# A nanobody against Protein yippee-like

The starting design is a 124-residue nanobody that meets Protein yippee-like, from Bovidae, with all three CDR loops and part of its framework.

Target sequence: VFRASAIKMGRIFLDHIGGTRLFSCANCDTILTNRSELISTRFTGATGRAFLFNKVVNLQYSEVQDRVMLTGRHMVRDVSCKNCNSKLGWIYEFATEDSQRYKEGRVILERALVRESEGFEEHVPSDNS

Starting nanobody: QVKLEESGGGLVQAGGSLRLSCAASERTFSDYLMAWFRQAPGAEREFVAVIGWDGRFTYYADSVKGRFTISRDNAKVTVYLQMNNLKREDTAVYFCAVLREGGPTSKRDGVDYWGQGTQVTVSS

Predicted complex (target, then binder):
């Protein structure tokens, strides 16, 4: 017995997140997150406006990087699309200021690097189907 | 420019409850990440809670987790802090705030606007 994913070799395993307003990689349309995970639209990245999300799937992560900002020291990793390797934003690993710790584990996706599209409401079948 | 006006503070016995409100002056309120901070006499202002733009995301300081609940009503342009099981160490001036967020390359992280504050005093 062989697995279909091994035959395609370029195929990777992608996670599902569901929802009716999806965000996807602008380069390859891999689904990343949905609007119900959106925390804030007022961030700024290298390409301009950026969005903070509570949960994002289908990412690859760089090594941790140490950054000092006006609000204190942060540790972050760059994130890129798991399918196509396009850079997408970063994840906050650690923040020194208590007012900033809500970001820990949360992901910035740059607005220019994602595409918002209509999706369908669905549940991951791990516990219902 | 956003003006924030807190209300609902007062004197309460330990174990009691209060609900704080923060009314905002601007229609763009629903775009903002809103937070509560507090400052005890002689202390630095400390983070209490934050709520995402649509109310789904919340995050609390450890000292208030399980006792305080942040919420918002974007139609009323108001954010709330429900405080239960109050303790003497919760005595402080409570401030509503609009958080500004940037990225690793930005110098604009922090608080954009502060309210004037409302006093909460917990008696034993």
């Amino acid at each position: 017995v062989f697995r279909a994913s091994a035959i395609k070799m370029g195929r990777i395993f992608l996670d599902h997140i569901g929802g009716t307003r999806l965000f996807s990689c602008a380069n390859c349309d891999t689904i990343l997150t949905n609007r119900s995970e959106l925390i804030s639209t007022r961030f700024t990245g290298a390409t301009g406006r950026a969005f903070l999300f509570n949960k994002v799937v289908n990412l690859q992560y760089s090594e941790v990087q140490d950054r000092v900002m006006l609000t204190g020291r942060h540790m972050v990793r760059d994130v890129s699309c798991k399918n196509c390797n396009s850079k997408l934003g970063w994840i906050y690993e650690f923040a020194t200021e208590d007012s900033q710790r809500y970001k820990e584990g949360r992901v910035i996706l740059e607005r220019a690097l994602v595409r918002e599209s209509e999706g369908f409401e669905e549940h991951v079948p791990s516990d219902n189907s | 420019q956003v003006k924030l006006e807190e209300s609902g503070g007062g004197l309460v016995q330990a174990g009691g409850s209060l609900r704080l409100s923060c009314a905002a002056s601007e229609r763009t309120f629903s775009d903002y990440l809103m937070a509560w901070f507090r400052q005890a006499p002689g202390a630095e202002r400390e983070f209490v809670a934050v709520i995402g733009w649509d109310g789904r995301f919340t995050y609390y300081a450890d000292s208030v987790k399980g006792r305080f609940t942040i919420s918002r009503d974007n139609a009323k342009v108001t954010v709330y802090l429900q405080m239960n099981n109050l303790k003497r160490e919760d005595t402080a001036v409570y401030f509503c705030a609009v958080l500004r967020e940037g990225g690793p390359t930005s110098k604009r992280d922090g608080v954009d606007y502060w309210g004037q504050g409302t006093q909460v005093t917990v008696s034993s």

Every structure and effect on binding described here is computed, not measured. Numbering runs sequentially along each chain and follows no antibody scheme.

The binder's Leu33, Val50, Phe57, Tyr59 and Leu99 gather around target Tyr102, while binder Trp53 lies against target Arg35, Leu38 and Ile39. CDR3 reaches across target Phe43 and Thr44 and forms salt bridges with target Arg42 and Lys103.

Each mutant is made from and compared with the baseline, the best design so far. Its substitutions carry forward only if it ranks higher.

## The Tyr102 patch and neighbouring CDR3

Q: How does F57M + G103Y compare with the starting design?

A: It ranks far lower. Binder Phe57 rests on target Ile39, Tyr102 and Arg106, and Gly103 shares a backbone hydrogen bond with target Thr44. Losing a flat ring or crowding the glycine site could disturb the fit, but the mutant has no reliable pose to show which.

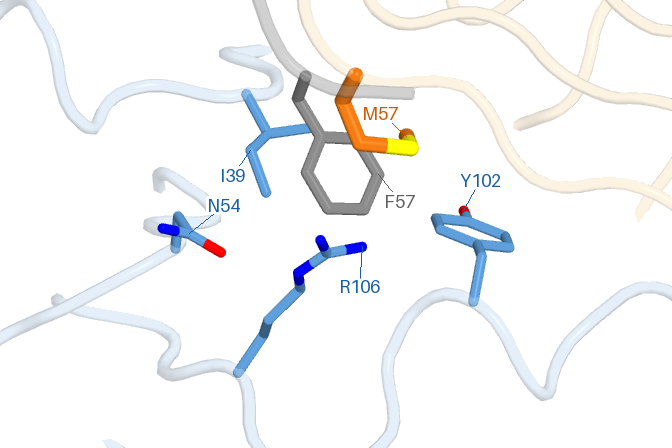
F57M beside target Ile39, Tyr102 and Arg106, with the old side chain gray, the new one orange and target residues blue. Here and below, any dashes link polar atoms that lie close in one sampled model; the description keeps to bonds found in a majority of the models.

Q: What does E101I + G110S do?

A: The pair is expected to hurt. Binder Ile101 still touches target Phe43 and Lys103, but cannot make glutamate's salt bridge to Lys103 or hydrogen bond to Tyr102. Ser110 finds no lasting partner, and CDR3 loses contacts with target Tyr92 and Leu70. The missing acid is a plausible cause, though it is not tested alone.

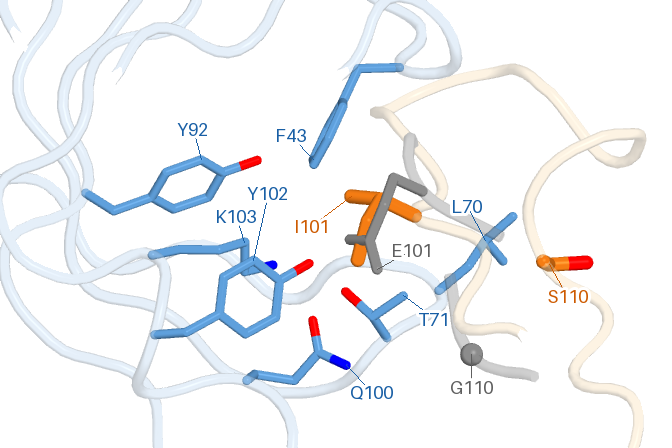
E101I + G110S with target Phe43, Thr71, Tyr102 and Lys103.

Q: Where does L33Y + G102R rank?

A: Far lower than the baseline. Binder Leu33 touches target Tyr102, and the Gly102 backbone bonds to target Tyr92. Both replacements are larger and may not fit, although the mutant cannot be placed with confidence.

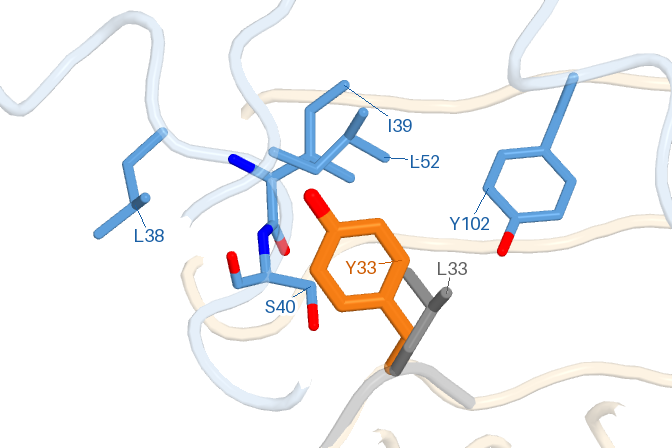
L33Y laid onto the baseline pose, near target Ile39, Ser40 and Tyr102.

Q: What is the effect of E101D + S106T?

A: This mutant ranks higher and becomes the baseline. Binder Asp101, one carbon shorter than glutamate, keeps the contact with target Phe43 and the salt bridge to Lys103. It gives up target Tyr102 but hydrogen-bonds to Thr71 and, backbone to backbone, to Thr44. Binder Thr106, like the serine before it, only grazes the target. The shorter acid may seat the loop better, but either substitution could contribute.

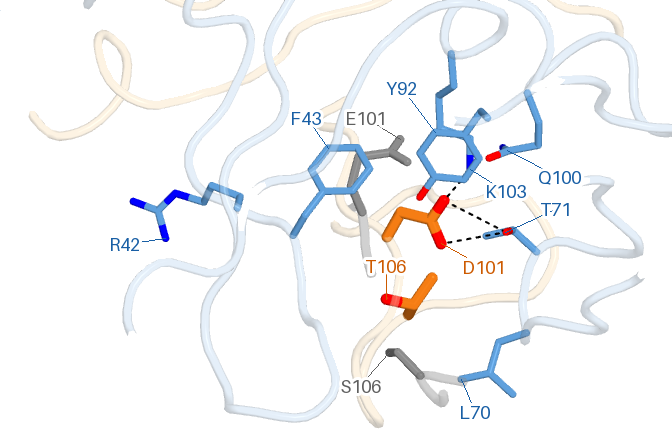
E101D + S106T with target Phe43, Leu70, Thr71 and Lys103.

Q: How does L33H + V50E fare?

A: It is expected to hurt badly, and no dependable complex emerges. In the baseline, Leu33 touches target Ser40, Phe43 and Tyr102, and Val50 also meets Tyr102. Burying a polar ring and a charge in this largely nonpolar cluster is probably costly.

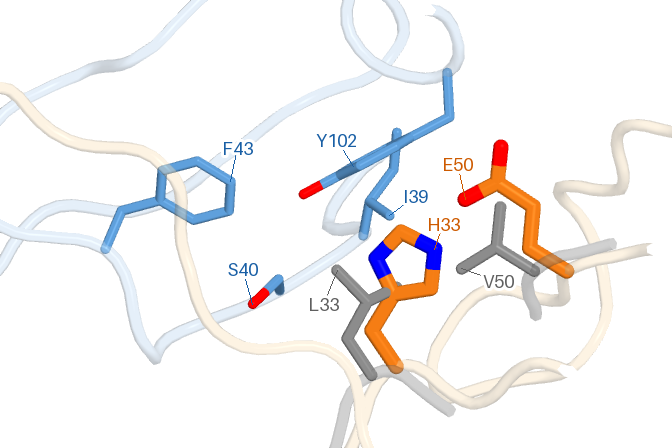
L33H + V50E with target Ser40, Phe43 and Tyr102.

Q: What follows from L99A + D101E?

A: The design ranks far lower. Binder Ala99 no longer reaches target Tyr102 as leucine does. Glu101 bonds to target Ser40 and touches Arg42 and Phe43, but lacks aspartate's links to Thr44, Thr71 and Lys103. Since glutamate does reach Lys103 in the starting design, trimming Leu99 may let the loop shift.

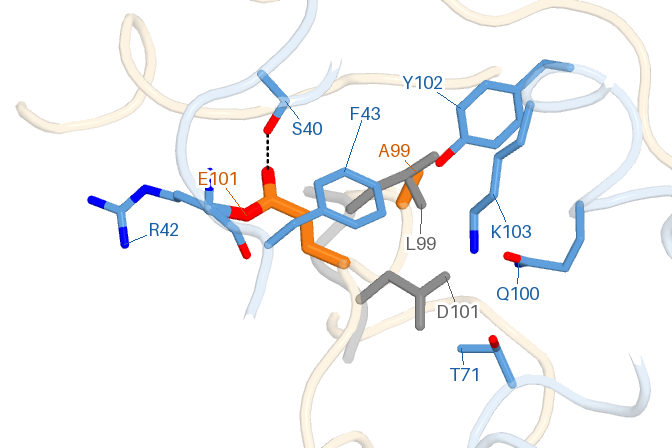
L99A + D101E with target Ser40, Arg42, Phe43, Tyr102 and Lys103.

Q: How does L33H + V50Y compare?

A: It ranks far lower, with no trustworthy pose. Two aliphatic binder side chains touching target Tyr102 become rings with polar groups. Tyrosine adds no charge at position 50, so its bulk, the histidine or both may be responsible.

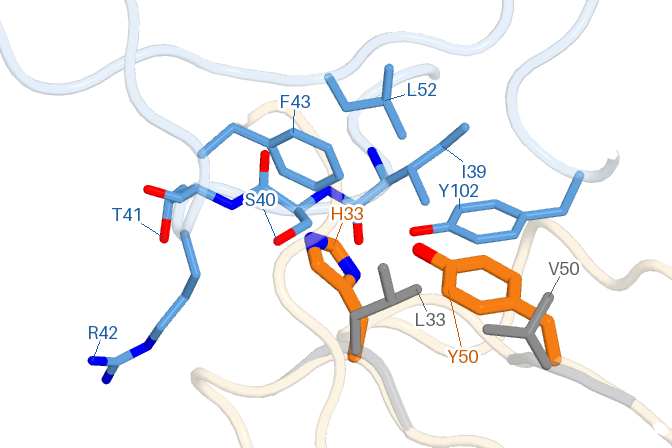
L33H + V50Y laid onto the baseline pose, near target Ser40, Phe43 and Tyr102.

Q: What happens with L33K + G103E?

A: These substitutions are expected to hurt greatly. Lysine brings charge to the binder site facing target Phe43 and Tyr102, while glutamate replaces a flexible glycine skimming target Thr44 and Leu70. Either could be disruptive, and the new contacts remain uncertain.

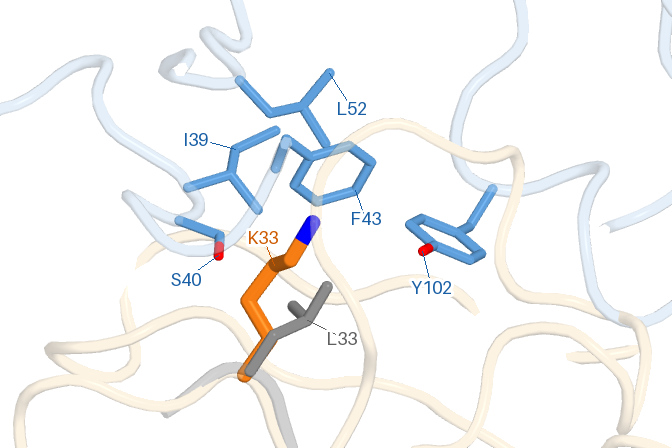
L33K laid onto the baseline pose, near target Phe43 and Tyr102.

## The target's Thr44 and Leu70 loops

Q: Where does G52M + G103L land?

A: It ranks far lower and yields no clear placement. Binder Gly52 lightly touches target Ile39, as Gly103 does target Thr44 and Leu70. Glycine can matter despite sparse contacts, because it allows close approaches and backbone angles that larger residues resist.

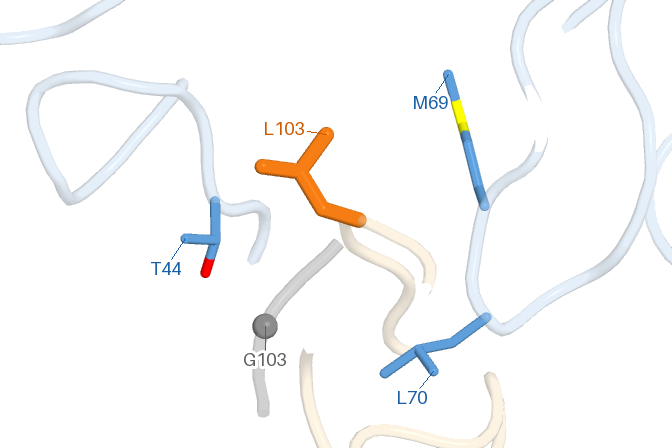
G103L laid onto the baseline pose, near target Thr44, Met69 and Leu70.

Q: What does Y32F + D101L change?

A: The mutant ranks lower. Binder Phe32 keeps tyrosine's contact with target Arg42. Leu101 packs against target Phe43 and Leu52 and makes backbone bonds to Arg42 and Thr44, but loses aspartate's Lys103 salt bridge and Thr71 hydrogen bond. As with isoleucine, nonpolar packing seems a poor exchange for the acid.

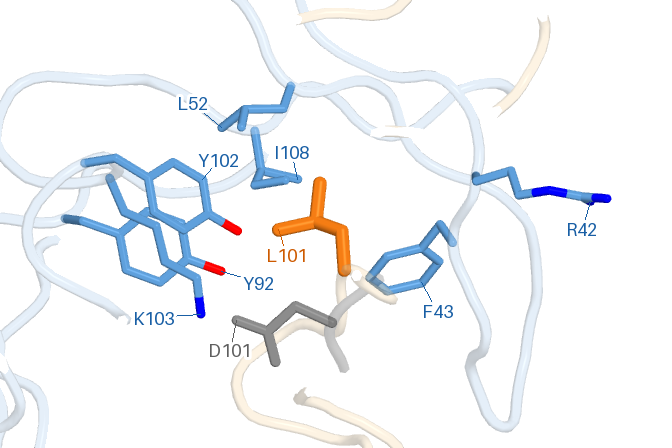
D101L with target Arg42, Phe43, Leu52 and Lys103.

Q: How does P104M + K107L perform?

A: It is expected to hurt. Where binder Pro104 only brushes target Leu70, methionine lies on target Gly45, Ala46 and Trp90 and makes a backbone bond to Thr44. Leu107 stays marginal, like the lysine. Binder Asp101 swaps its backbone pairing with Thr44 for another hydrogen bond, and Leu33 and Arg100 lose packing on target Ser40 and Arg42, respectively. The new contacts may come at the expense of existing ones.

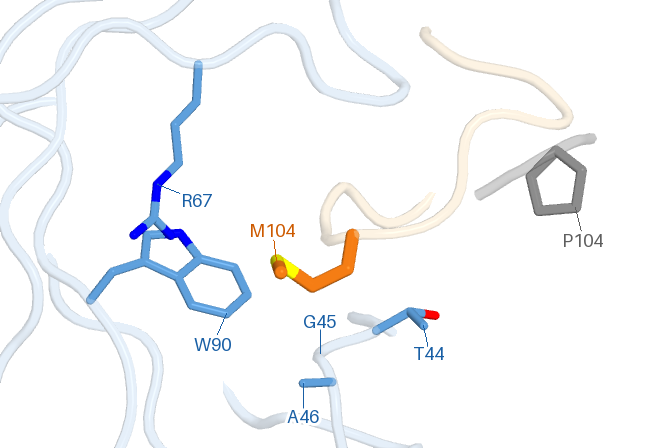
P104M near target Thr44, Ala46 and Trp90, with the old binder laid onto the new pose.

## The rim near target Ser36 and Leu70

Q: What comes of R56S + R108L?

A: The pair ranks far lower, without a credible pose. Binder Arg56 leans on target Ser36, while Arg108 hardly reaches target Leu70 and Thr71. Two positive charges disappear, but these modest contacts do not explain so large a drop.

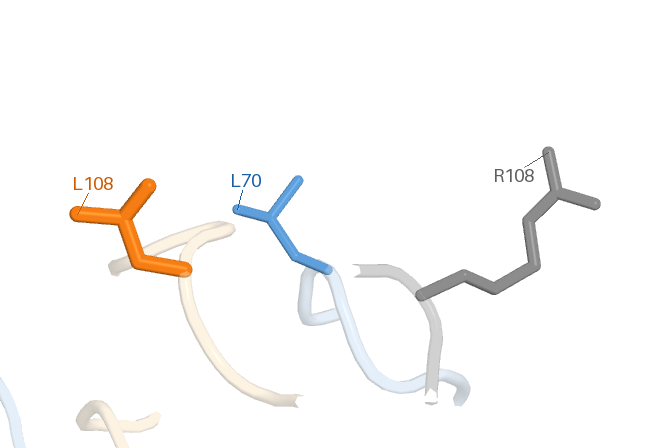
R108L laid onto the baseline pose, near target Leu70.

Q: What comes of D54N + K107R?

A: It is expected to help, and both substitutions join the baseline. Binder Asp54 only skims target Ser36 and Leu38, whereas asparagine, whose amide can donate a hydrogen bond, bonds to the Ser36 backbone. Arg107 remains peripheral, but its neighbour Arg108 gains a salt bridge to target Glu97. Either new link could account for the gain.

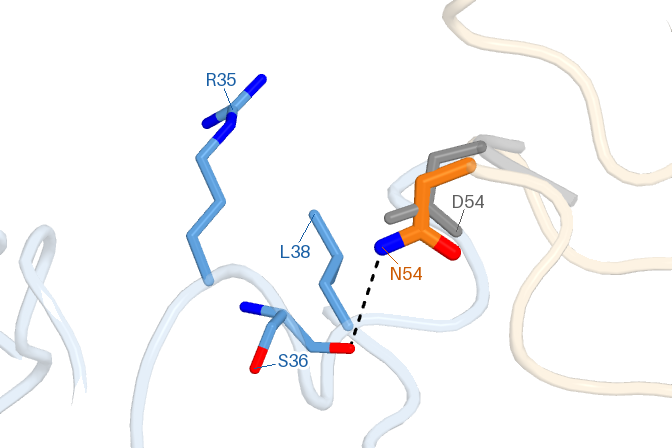
D54N with target Arg35, Ser36 and Leu38.

## Target Ile39 and the Tyr102 helix

Q: How does F57I + D112E rank?

A: Much lower, and its placement is unresolved. Binder Phe57 spans target Ile39, Asn54, Tyr102 and Arg106, while Asp112 now scarcely meets target Arg42. Both mutants lacking the Phe57 ring fall sharply, suggesting that its broad face matters, though each carries a second substitution.

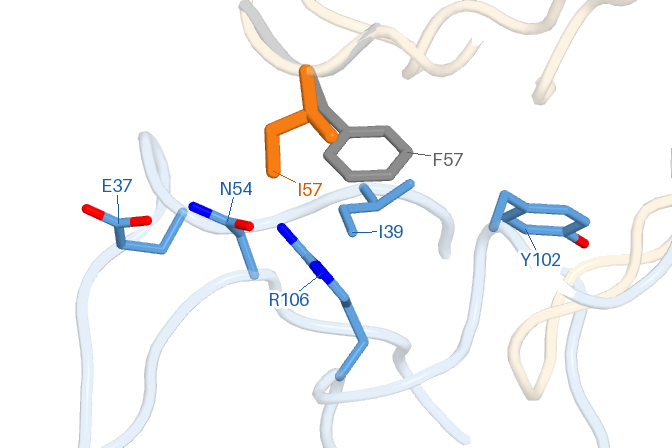
F57I laid onto the baseline pose, near target Ile39, Asn54, Tyr102 and Arg106.

Q: What is the result of L33I + W53I?

A: It ranks about the same, so the baseline stays. Binder Ile33 keeps target Ser40 and Tyr102 and adds Ile39. Ile53 retains packing on target Leu38 and Ile39 and the Ile39 backbone bond, but loses tryptophan's Arg35 contact and Leu38 hydrogen bond. Binder Asp101 also sheds hydrogen bonds, while Phe47 regains target Asp98. Preserved nonpolar packing may explain the tolerance.

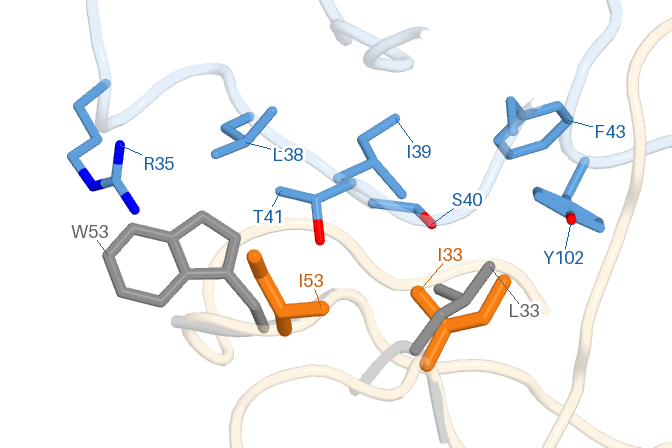
L33I + W53I with target Arg35, Leu38, Ile39 and Tyr102.

Q: How does L33F + V50A fare?

A: This combination is expected to hurt severely. Of two binder side chains touching target Tyr102, one grows and the other shrinks, and no convincing pose results. Both remain nonpolar, so shape probably matters here too.

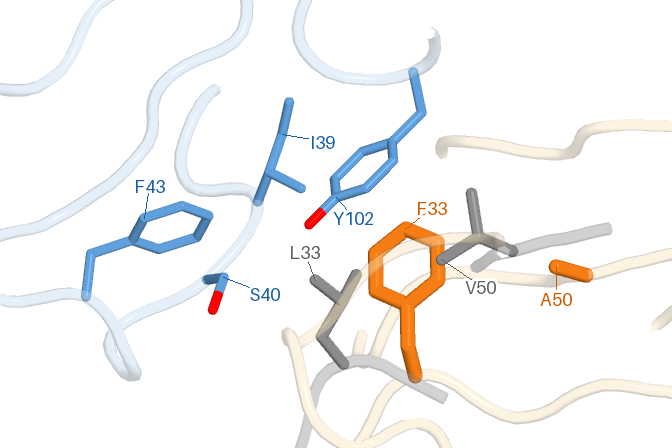
L33F + V50A with target Ile39, Ser40, Phe43 and Tyr102.

Q: What does Y59L + L99V do?

A: It ranks far lower. Binder Tyr59 covers target Arg101 and Tyr102, and Leu99 also touches Tyr102. Smaller side chains may leave gaps around that ring, though the modelled complex is too uncertain to confirm this.

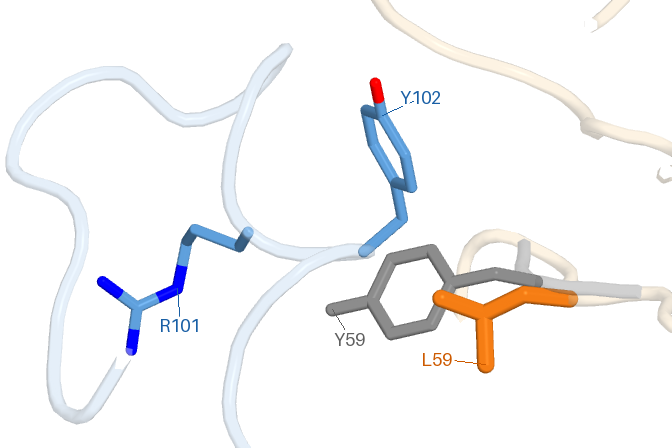
Y59L with target Arg101 and Tyr102.

Q: Where does Y59P + G110N stand?

A: It ranks far lower, with no settled pose. Proline removes the binder ring facing target Arg101 and Tyr102 and may distort the backbone. Asparagine adds bulk where Gly110 just brushes target Thr71 and Gln100. Their effects cannot be separated.

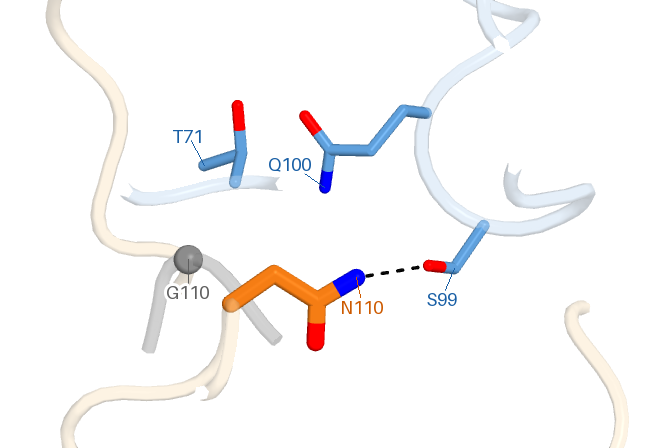
G110N with target Thr71, Ser99 and Gln100.

## The whole interface

The best design carries D54N + E101D + S106T + K107R. It ranks far higher than the start, and its interface is predicted with moderate confidence.

Final nanobody: QVKLEESGGGLVQAGGSLRLSCAASERTFSDYLMAWFRQAPGAEREFVAVIGWNGRFTYYADSVKGRFTISRDNAKVTVYLQMNNLKREDTAVYFCAVLRDGGPTTRRDGVDYWGQGTQVTVSS

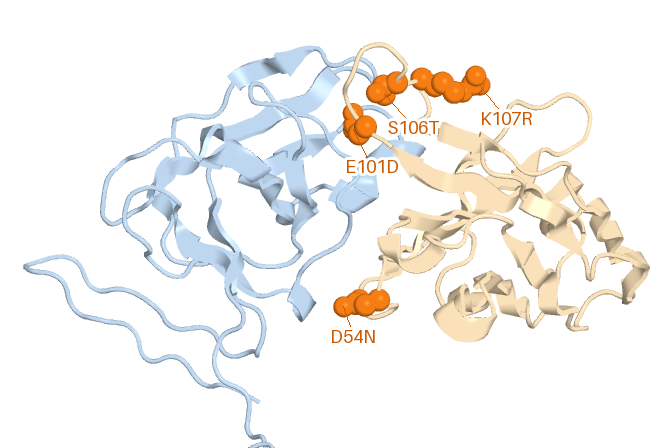
The final complex, with the target pale blue, the binder pale orange and side chains that differ from the start as orange spheres.

Because substitutions come in pairs, preferences at single positions are inferences. Around target Tyr102, the predictions favor a closely fitted cluster: aliphatic side chains at binder positions 33, 50 and 99, and aromatic rings at 57 and 59. Position 53 appears to suit a nonpolar residue against target Leu38 and Ile39, with isoleucine tolerated alongside Ile33.

Beside that cluster, they favor an acid at binder position 101, preferably aspartate with Thr106, reaching target Lys103 and Thr71. At the rim they favor binder Asn54 with Arg107, a combination in which Asn54 bonds to target Ser36 and Arg108 pairs with target Glu97.

The predictions argue against adding charge or markedly changing size around target Tyr102, making binder position 101 nonpolar, enlarging binder glycines 52, 102, 103 and 110, or removing Arg56 and Arg108 together.